The target is a PARCEL domain protein from Mycoplasma leachii.

Target sequence: MFSKTKLFNGDITKWNISNVTSMRQMFQGAKGFKRSLSSWKPIKVTHAKDFRKDAESNIPKENLPKFSEEILKTL

Starting nanobody (VHH), numbered sequentially along the chain: QVQLQESGGGLVQAGGSLRLSCAASGGSISNYNIAWFRQAPGKAREFAAGIYTIIGFTDYEDSVKGRFTISRDNAKNTMYLQMNSLKPEDTAVYYCAAHPANELYNLGNREFFDYWGKGTQVTVSS

Backbone model:
Amino acid sequence: MFSKTKLFNGDITKWNISNVTSMRQMFQGAKGFKRSLSSWKPIKVTHAKDFRKDAESNIPKENLPKFSEEILKTL
Amino acid sequence: QVQLQESGGGLVQAGGSLRLSCAASGGSISNYNIAWFRQAPGKAREFAAGIYTIIGFTDYEDSVKGRFTISRDNAKNTMYLQMNSLKPEDTAVYYCAAHPANELYNLGNREFFDYWGKGTQVTVSS
């Protein structure tokens, strides 16, 4: 959804992501996305490959969710 | 394993309305993210509307935003697509699709949907 696309009108940083286990390709190609996701603490995420593929300049490392080091290596 | 069945398609005049249903069996719709895709003649199957169930977030393709509304009735185990102000360009086979609700990834990427209905035809005449 976010990978091809549009800024949301709402503040997605407030979403409750505590039960999410996968964020694969969530922001792939999201060249218009500019919010920081650093407030997200994805404690149950085990899969996040290509989370920001083709949008790395839009979501620099400091704006990523607080992924574990293991997950960060898979991005 | 959830099974999905669409209904509610048909022939309608431009400017009219239809409500599509996506009835689920073999699993609760509350456990799945749900999306509607559509395939117009000669085109690829493309995202129209979807919901991240745990978060409650809905998203729409730009050409249907403001005209289509996705909703659900958990008691009937059914997802709906209310389609208002229909245009000939909305003519397509509409498919509902699902993947587990705990996966937060691109609803517009049909490759991540494990479960699909067989589709229902919507034809909008001018």

All structures and binding effects here are computed rather than measured, and may be mistaken.

## Mutant 1: L107I

L107I, in the nanobody's CDR3 loop, leaves predicted binding about the same. Leu107 only grazes the target's Met1, and isoleucine makes no consistent contact. The pose shifts and the binder's Glu61 gains a salt bridge with target Lys6, without net benefit. The starting design remains the current lead.

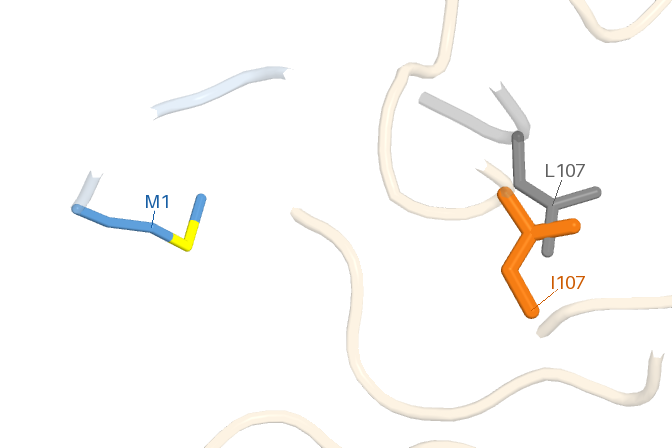
L107I beside target Met1, with the old side chain in gray, the new one in orange and target residues in blue. These views use one predicted model apiece and draw its polar contacts as dashes; a bond that most other predictions lack is treated as absent in the text.

## Mutant 2: N106D

The CDR3 mutation N106D is predicted to impair binding. Asn106 hydrogen-bonds to the backbone of target Met1, whereas the mutant cannot be placed reliably on the target. Aspartate has nearly the same shape as asparagine, but it carries a negative charge and cannot donate a hydrogen bond from its side chain. Either difference could be responsible, and Asn106 stays.

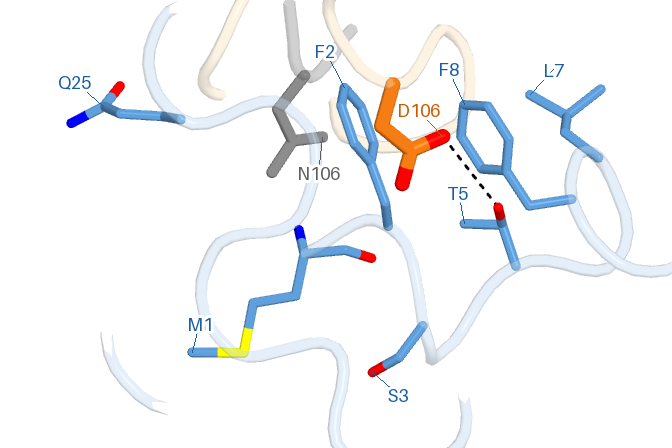
N106D with target Met1, Phe2, Ser3, Gln25 and neighboring residues.

## Mutant 3: G108H

With G108H, also in CDR3, the modelled interaction is essentially unchanged. Gly108 lies just within reach of target Met1, and the much larger histidine finds no lasting contact. There seems to be room for a side chain here, but the mutation is not adopted.

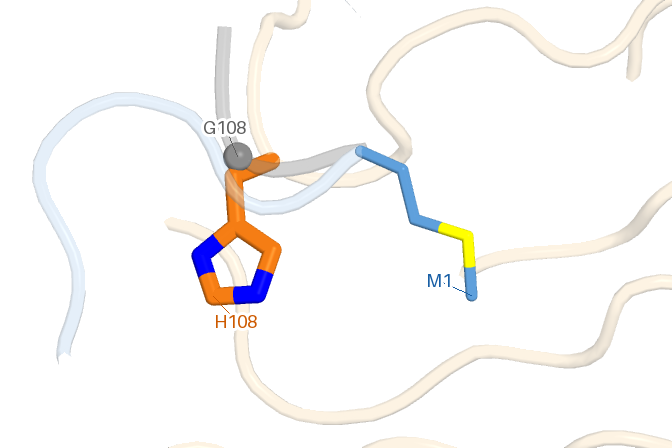
G108H next to target Met1.

## Mutant 4: Y52T

The modelled interaction gets weaker with Y52T in CDR2. Tyr52 rests against target Phe2, ring against ring, while the threonine mutant has no dependable pose. A short, polar side chain may suit this hydrophobic neighbor poorly, although the result does not show that a ring is required. The current lead keeps its tyrosine.

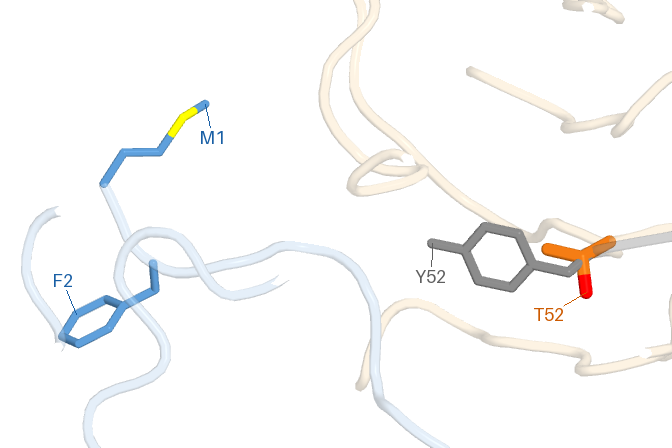
Y52T with target Met1 and Phe2.

## Mutant 5: D59S

D59S, in CDR2, has a neutral predicted effect. Asp59 lies against target Met1 without forming a salt bridge or hydrogen bond, and the shorter serine loses steady contact. Neither the charge nor this packing appears to contribute much. The current lead is unchanged.

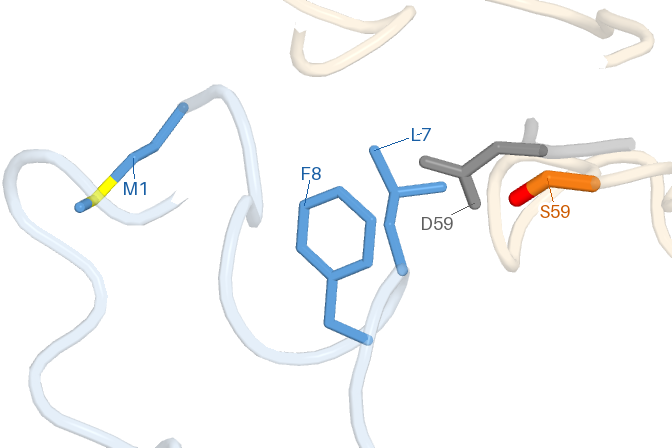
D59S near target Met1, Leu7 and Phe8.

## Mutant 6: D59L/L104D

The double mutant D59L/L104D is predicted to bind more weakly. In the current lead, Asp59 touches target Met1. Leu104, in CDR3, nestles among target Val20, Met23 and Met26 while its backbone hydrogen-bonds to that of Ser22.

The mutant yields no trustworthy pose. L104D is the likelier cause, because placing a carboxylate in a hydrophobic patch strips it of water without offering a partner. The two mutations are not separated, however, and both are dropped.

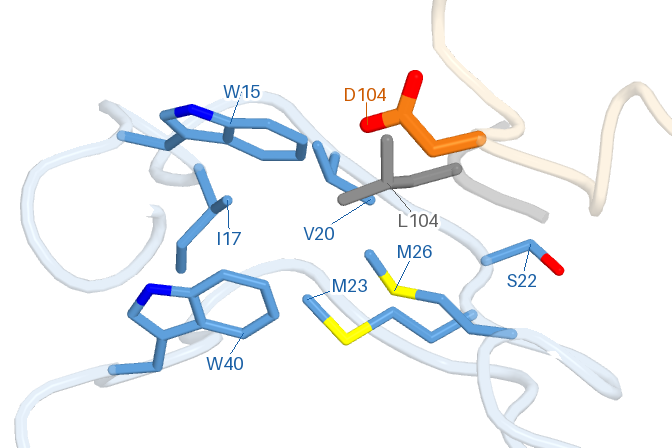
L104D, laid onto the earlier design's pose, among target residues including Val20, Ser22, Met23 and Met26.

## Mutant 7: Y52V/N106H

Predicted binding holds roughly level with Y52V/N106H. Valine gives up the packing of Tyr52 on target Phe2, and His106 leans on target Met1 in place of the asparagine's hydrogen bond.

Neither original contact is therefore indispensable, at least in this pairing. Valine is about the size of threonine, which hints that polarity mattered in Y52T. Histidine, unlike aspartate, is usually neutral and can donate a hydrogen bond. One mutation may also be compensating for the other. Neither is carried forward.

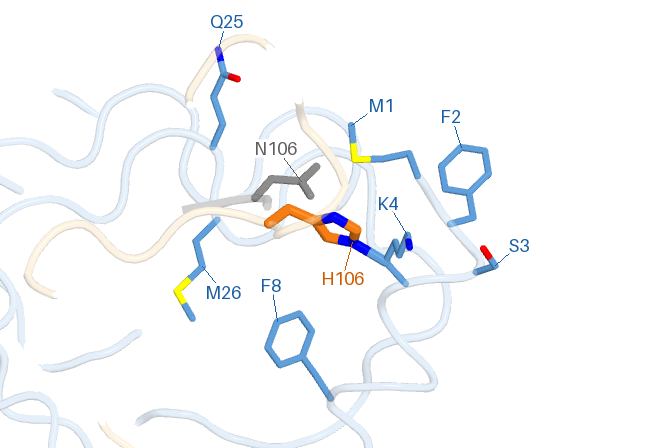
N106H surrounded by target residues including Met1, Phe2, Gln25 and Met26.

## Mutant 8: Y52F

Y52F makes no appreciable difference to the modelled interaction. Phenylalanine packs against target Phe2 as tyrosine does, so the hydroxyl seems dispensable. Elsewhere, the binder's Tyr105 picks up a hydrogen bond to target Ser22. The starting design is still the current lead.

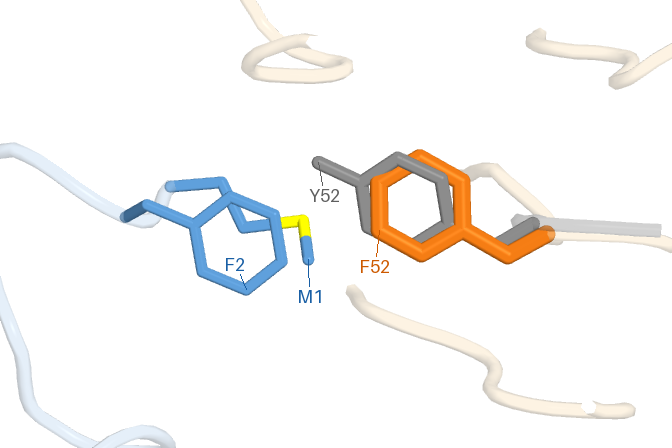
Y52F alongside target Met1 and Phe2.

## Mutant 9: E103H/L104F

For E103H/L104F, at adjacent CDR3 positions, the predicted effect is negative. Glu103 normally lies against target Ser22, with Leu104 in the patch formed by Val20, Met23 and Met26. The mutant's placement is too uncertain to assign new contacts.

Phenylalanine preserves hydrophobicity, but its rigid ring may fit badly where a branched leucine sits, perhaps disturbing the backbone bond to Ser22. The histidine could equally be at fault. Both mutations are set aside.

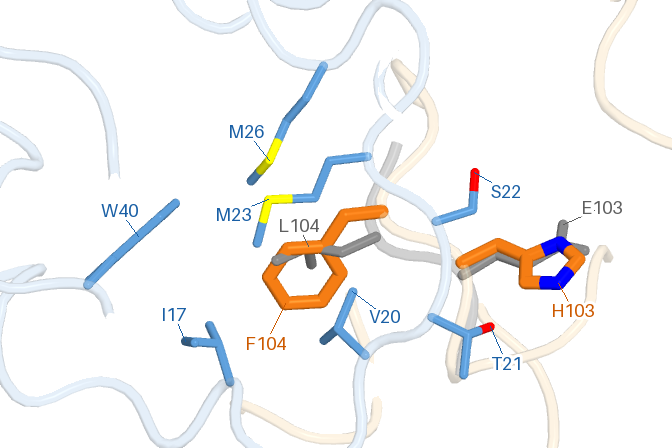
L104F and E103H with target residues including Val20, Thr21, Ser22, Met23 and Met26.

## Mutant 10: N109L

N109L, in CDR3, weakens the modelled interaction. Asn109 hydrogen-bonds to target Gln25, and with leucine no convincing pose emerges. Leucine is similar in size but has no polar atoms in its side chain, so loss of the hydrogen bond is a plausible explanation. Asn109 is retained.

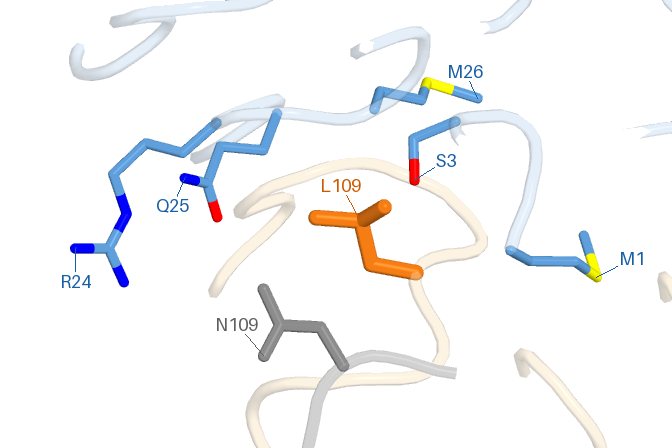
N109L, laid onto the earlier design's pose, near target Met1, Ser3, Arg24, Gln25 and Met26.

## Mutant 11: I55Y

The CDR2 mutation I55Y is predicted to improve binding. Ile55 packs against target Trp15. Tyrosine keeps that contact and adds a hydrogen bond to the backbone of target Asn16, although the binder's Asn102 loses a hydrogen bond to target Thr21.

Tyrosine seems well matched to this site, offering a flat ring for the tryptophan and a polar tip for the backbone beyond it. This mutant becomes the current lead.

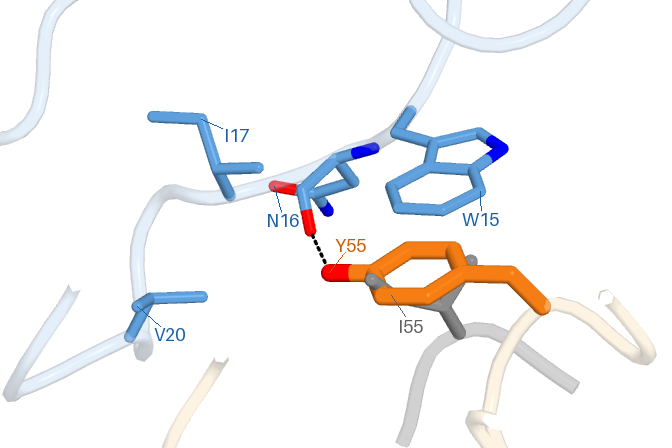
I55Y with target Trp15, Asn16, Ile17 and Val20.

## Mutant 12: G108H

Added to the Tyr55 design, G108H makes the modelled interaction stronger. Where glycine only brushes target Met1, histidine now packs against it. The binder's Asn102 regains its hydrogen bond to target Thr21, and Asn106 forms a backbone-to-backbone hydrogen bond with target Arg24.

The same mutation was neutral in the starting design, so its value appears to depend on the rest of the binder. Tyr55 may seat the nanobody so that the histidine can reach Met1. His108 joins Tyr55 in the current lead.

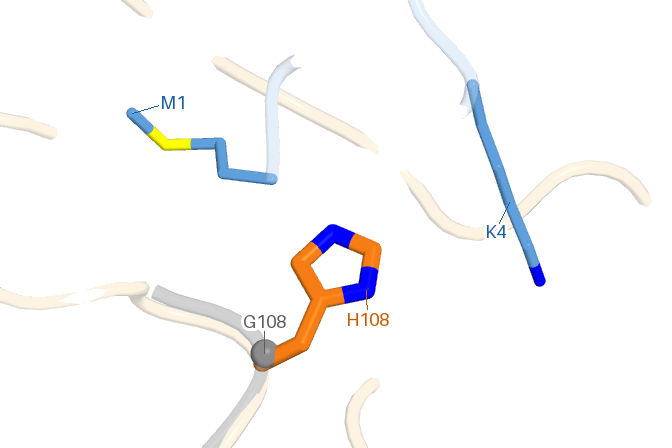
G108H near target Met1 and Lys4.

## Mutant 13: N109D/F112Y

The CDR3 pair N109D/F112Y is predicted to bind much more weakly. Asp109 loses the asparagine's hydrogen bond to target Gln25 and hardly reaches that residue. Tyr112 keeps the phenylalanine's packing on target Arg24 and Gln25 and adds a hydrogen bond to Arg24. The backbone bond between the binder's Asn106 and Arg24 disappears.

A new hydrogen bond thus does not guarantee a better design. Taken with N109L, the result suggests that position 109 needs a neutral polar partner for Gln25, though F112Y may share the blame. Neither mutation is kept.

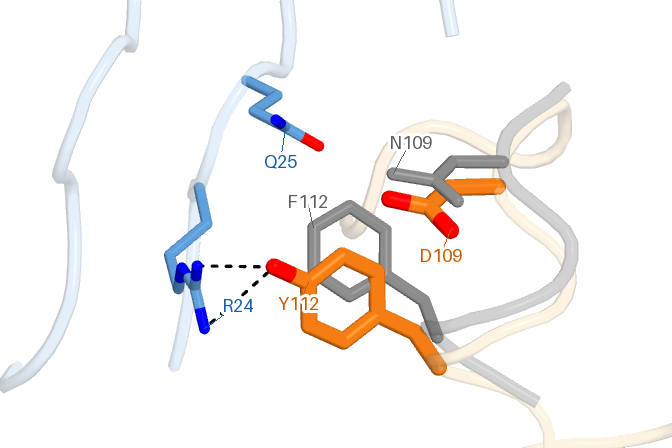
F112Y and N109D with target Arg24 and Gln25.

## Mutant 14: Y55G/L104T

Y55G/L104T has a strongly negative predicted effect, and the complex can no longer be modelled with confidence. Glycine removes the side chain that packs on target Trp15 and bonds to the Asn16 backbone. Threonine is shorter and more polar than Leu104, which in the current lead contacts target Val20 and Met26 and pairs with the Ser22 backbone.

Two hydrophobic contact points are cut back at once, so the loss cannot be apportioned between them. The current lead stands.

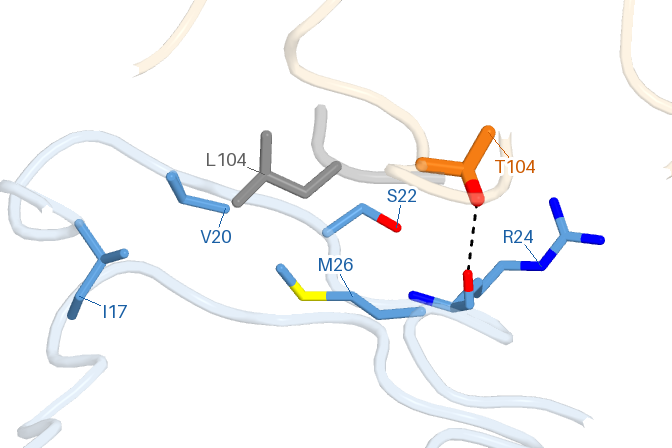
L104T with target Ile17, Val20, Ser22, Arg24 and Met26.

## Mutant 15: Y55L

With Y55L alone, the modelled interaction gets far weaker. The mutant has no reliable pose. Leucine could in principle touch target Trp15, but it lacks both the aromatic face and the hydroxyl available to the Asn16 backbone.

This agrees with the earlier advantage of tyrosine over isoleucine. Why leucine leaves the pose in doubt when isoleucine supported one is not clear from the contacts. Tyr55 stays.

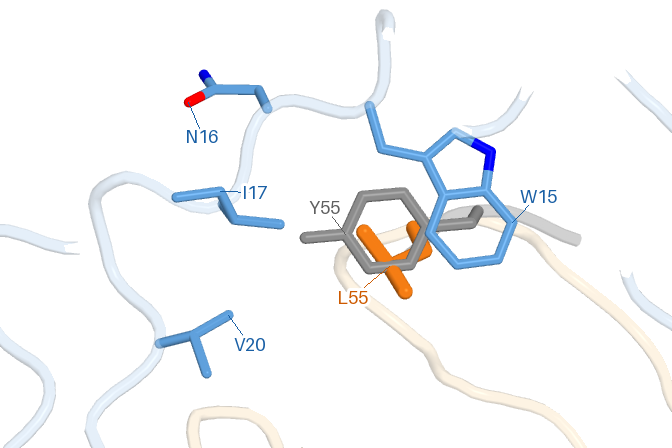
Y55L beside target Trp15, Asn16, Ile17 and Val20.

## Mutant 16: D59Y/L107D

The mutant D59Y/L107D is predicted to bind more tightly. Tyr59 packs against target Met1, as the aspartate did. Leu107 also packs on Met1 in the current lead, and Asp107 only skims it. The binder's Tyr105 gains a hydrogen bond to target Ser22, while the bonds from Asn102 to target Thr21 and from Asn106 to target Arg24 are lost.

These contacts do not readily explain the gain, and neither mutation can be credited alone. Both pass into the current lead.

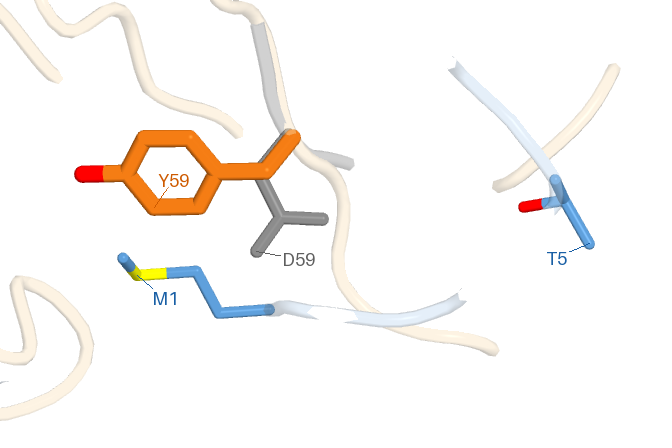
D59Y near target Met1 and Thr5.

## Mutant 17: Y59D/Y105D

The predicted effect of Y59D/Y105D is positive. Position 59 returns to aspartate, now in only marginal contact with target Met1. In CDR3, Asp105 preserves the tyrosine's hydrogen bond to target Ser22 and its packing on Ser22 and Arg24. It adds a salt bridge with Arg24 and hydrogen bonds to the backbone of Met23 and Arg24.

Nearby, the binder's Asn106 recovers its backbone pairing with Arg24 and bonds to the backbone of target Gln25. Leu104 gains contact with target Trp15, while Tyr52 loses it.

A compact carboxylate suits this stretch because it can accept hydrogen bonds from backbone amides while pairing with the arginine's charge. Y105D is therefore the more plausible source of the gain, although it is not tested alone. This mutant becomes the current lead.

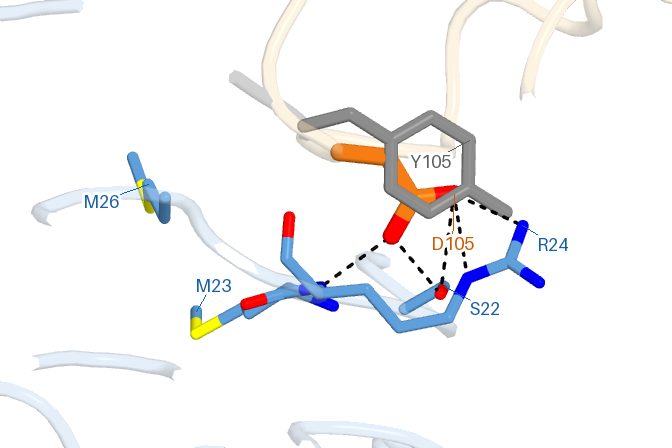
Y105D with target Ser22, Met23, Arg24 and Met26.

## What the target favors

The best design overall carries I55Y/Y105D/L107D/G108H. It is predicted to bind far more tightly than the starting nanobody, and its interface is modelled with confidence.

Final sequence: QVQLQESGGGLVQAGGSLRLSCAASGGSISNYNIAWFRQAPGKAREFAAGIYTIYGFTDYEDSVKGRFTISRDNAKNTMYLQMNSLKPEDTAVYYCAAHPANELDNDHNREFFDYWGKGTQVTVSS

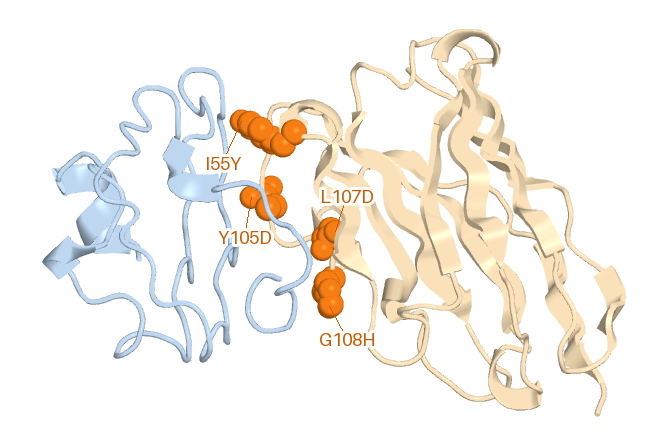
The final complex, with the target in pale blue, the binder in pale orange and the side chains that differ from the start as orange spheres.

The predictions favor a binder that covers the target's hydrophobic loop surface around Trp15. Tyrosine at binder position 55 has the clearest support, combining packing on Trp15 with a hydrogen bond to the Asn16 backbone. Phe57, never varied, contacts target Phe2 and Trp15. Leu104 reaches Trp15, Val20 and Met26, and every replacement fares worse, though always alongside another mutation.

Along target Thr21 to Gln25, the models favor close polar complementarity from CDR3. The backbones of Asn102, Leu104 and Asn106 pair with those of Thr21, Ser22 and Arg24. A small acidic residue at 105 meets Arg24 and the adjoining backbone, asparagine at 109 bonds to Gln25, and Phe112 covers Arg24 and Gln25.

The target's N-terminal region appears less demanding. Binder position 59 tolerates varied side chains, and the framework's Asp62 forms a salt bridge with Lys6 at the start but Lys4 at the end. His108 helps only after Tyr55 is in place, and neither it nor Asp107 is among the main final contacts.

The predictions argue against replacing Tyr55 with an aliphatic or smaller residue, and against threonine at 52, aspartate at 106 or leucine at 109. With less certainty, they also disfavor polar or aromatic residues at 104 and aspartate at 109. Negative charge appears most useful at 105, where the target offers both a positive partner and backbone hydrogen-bond donors.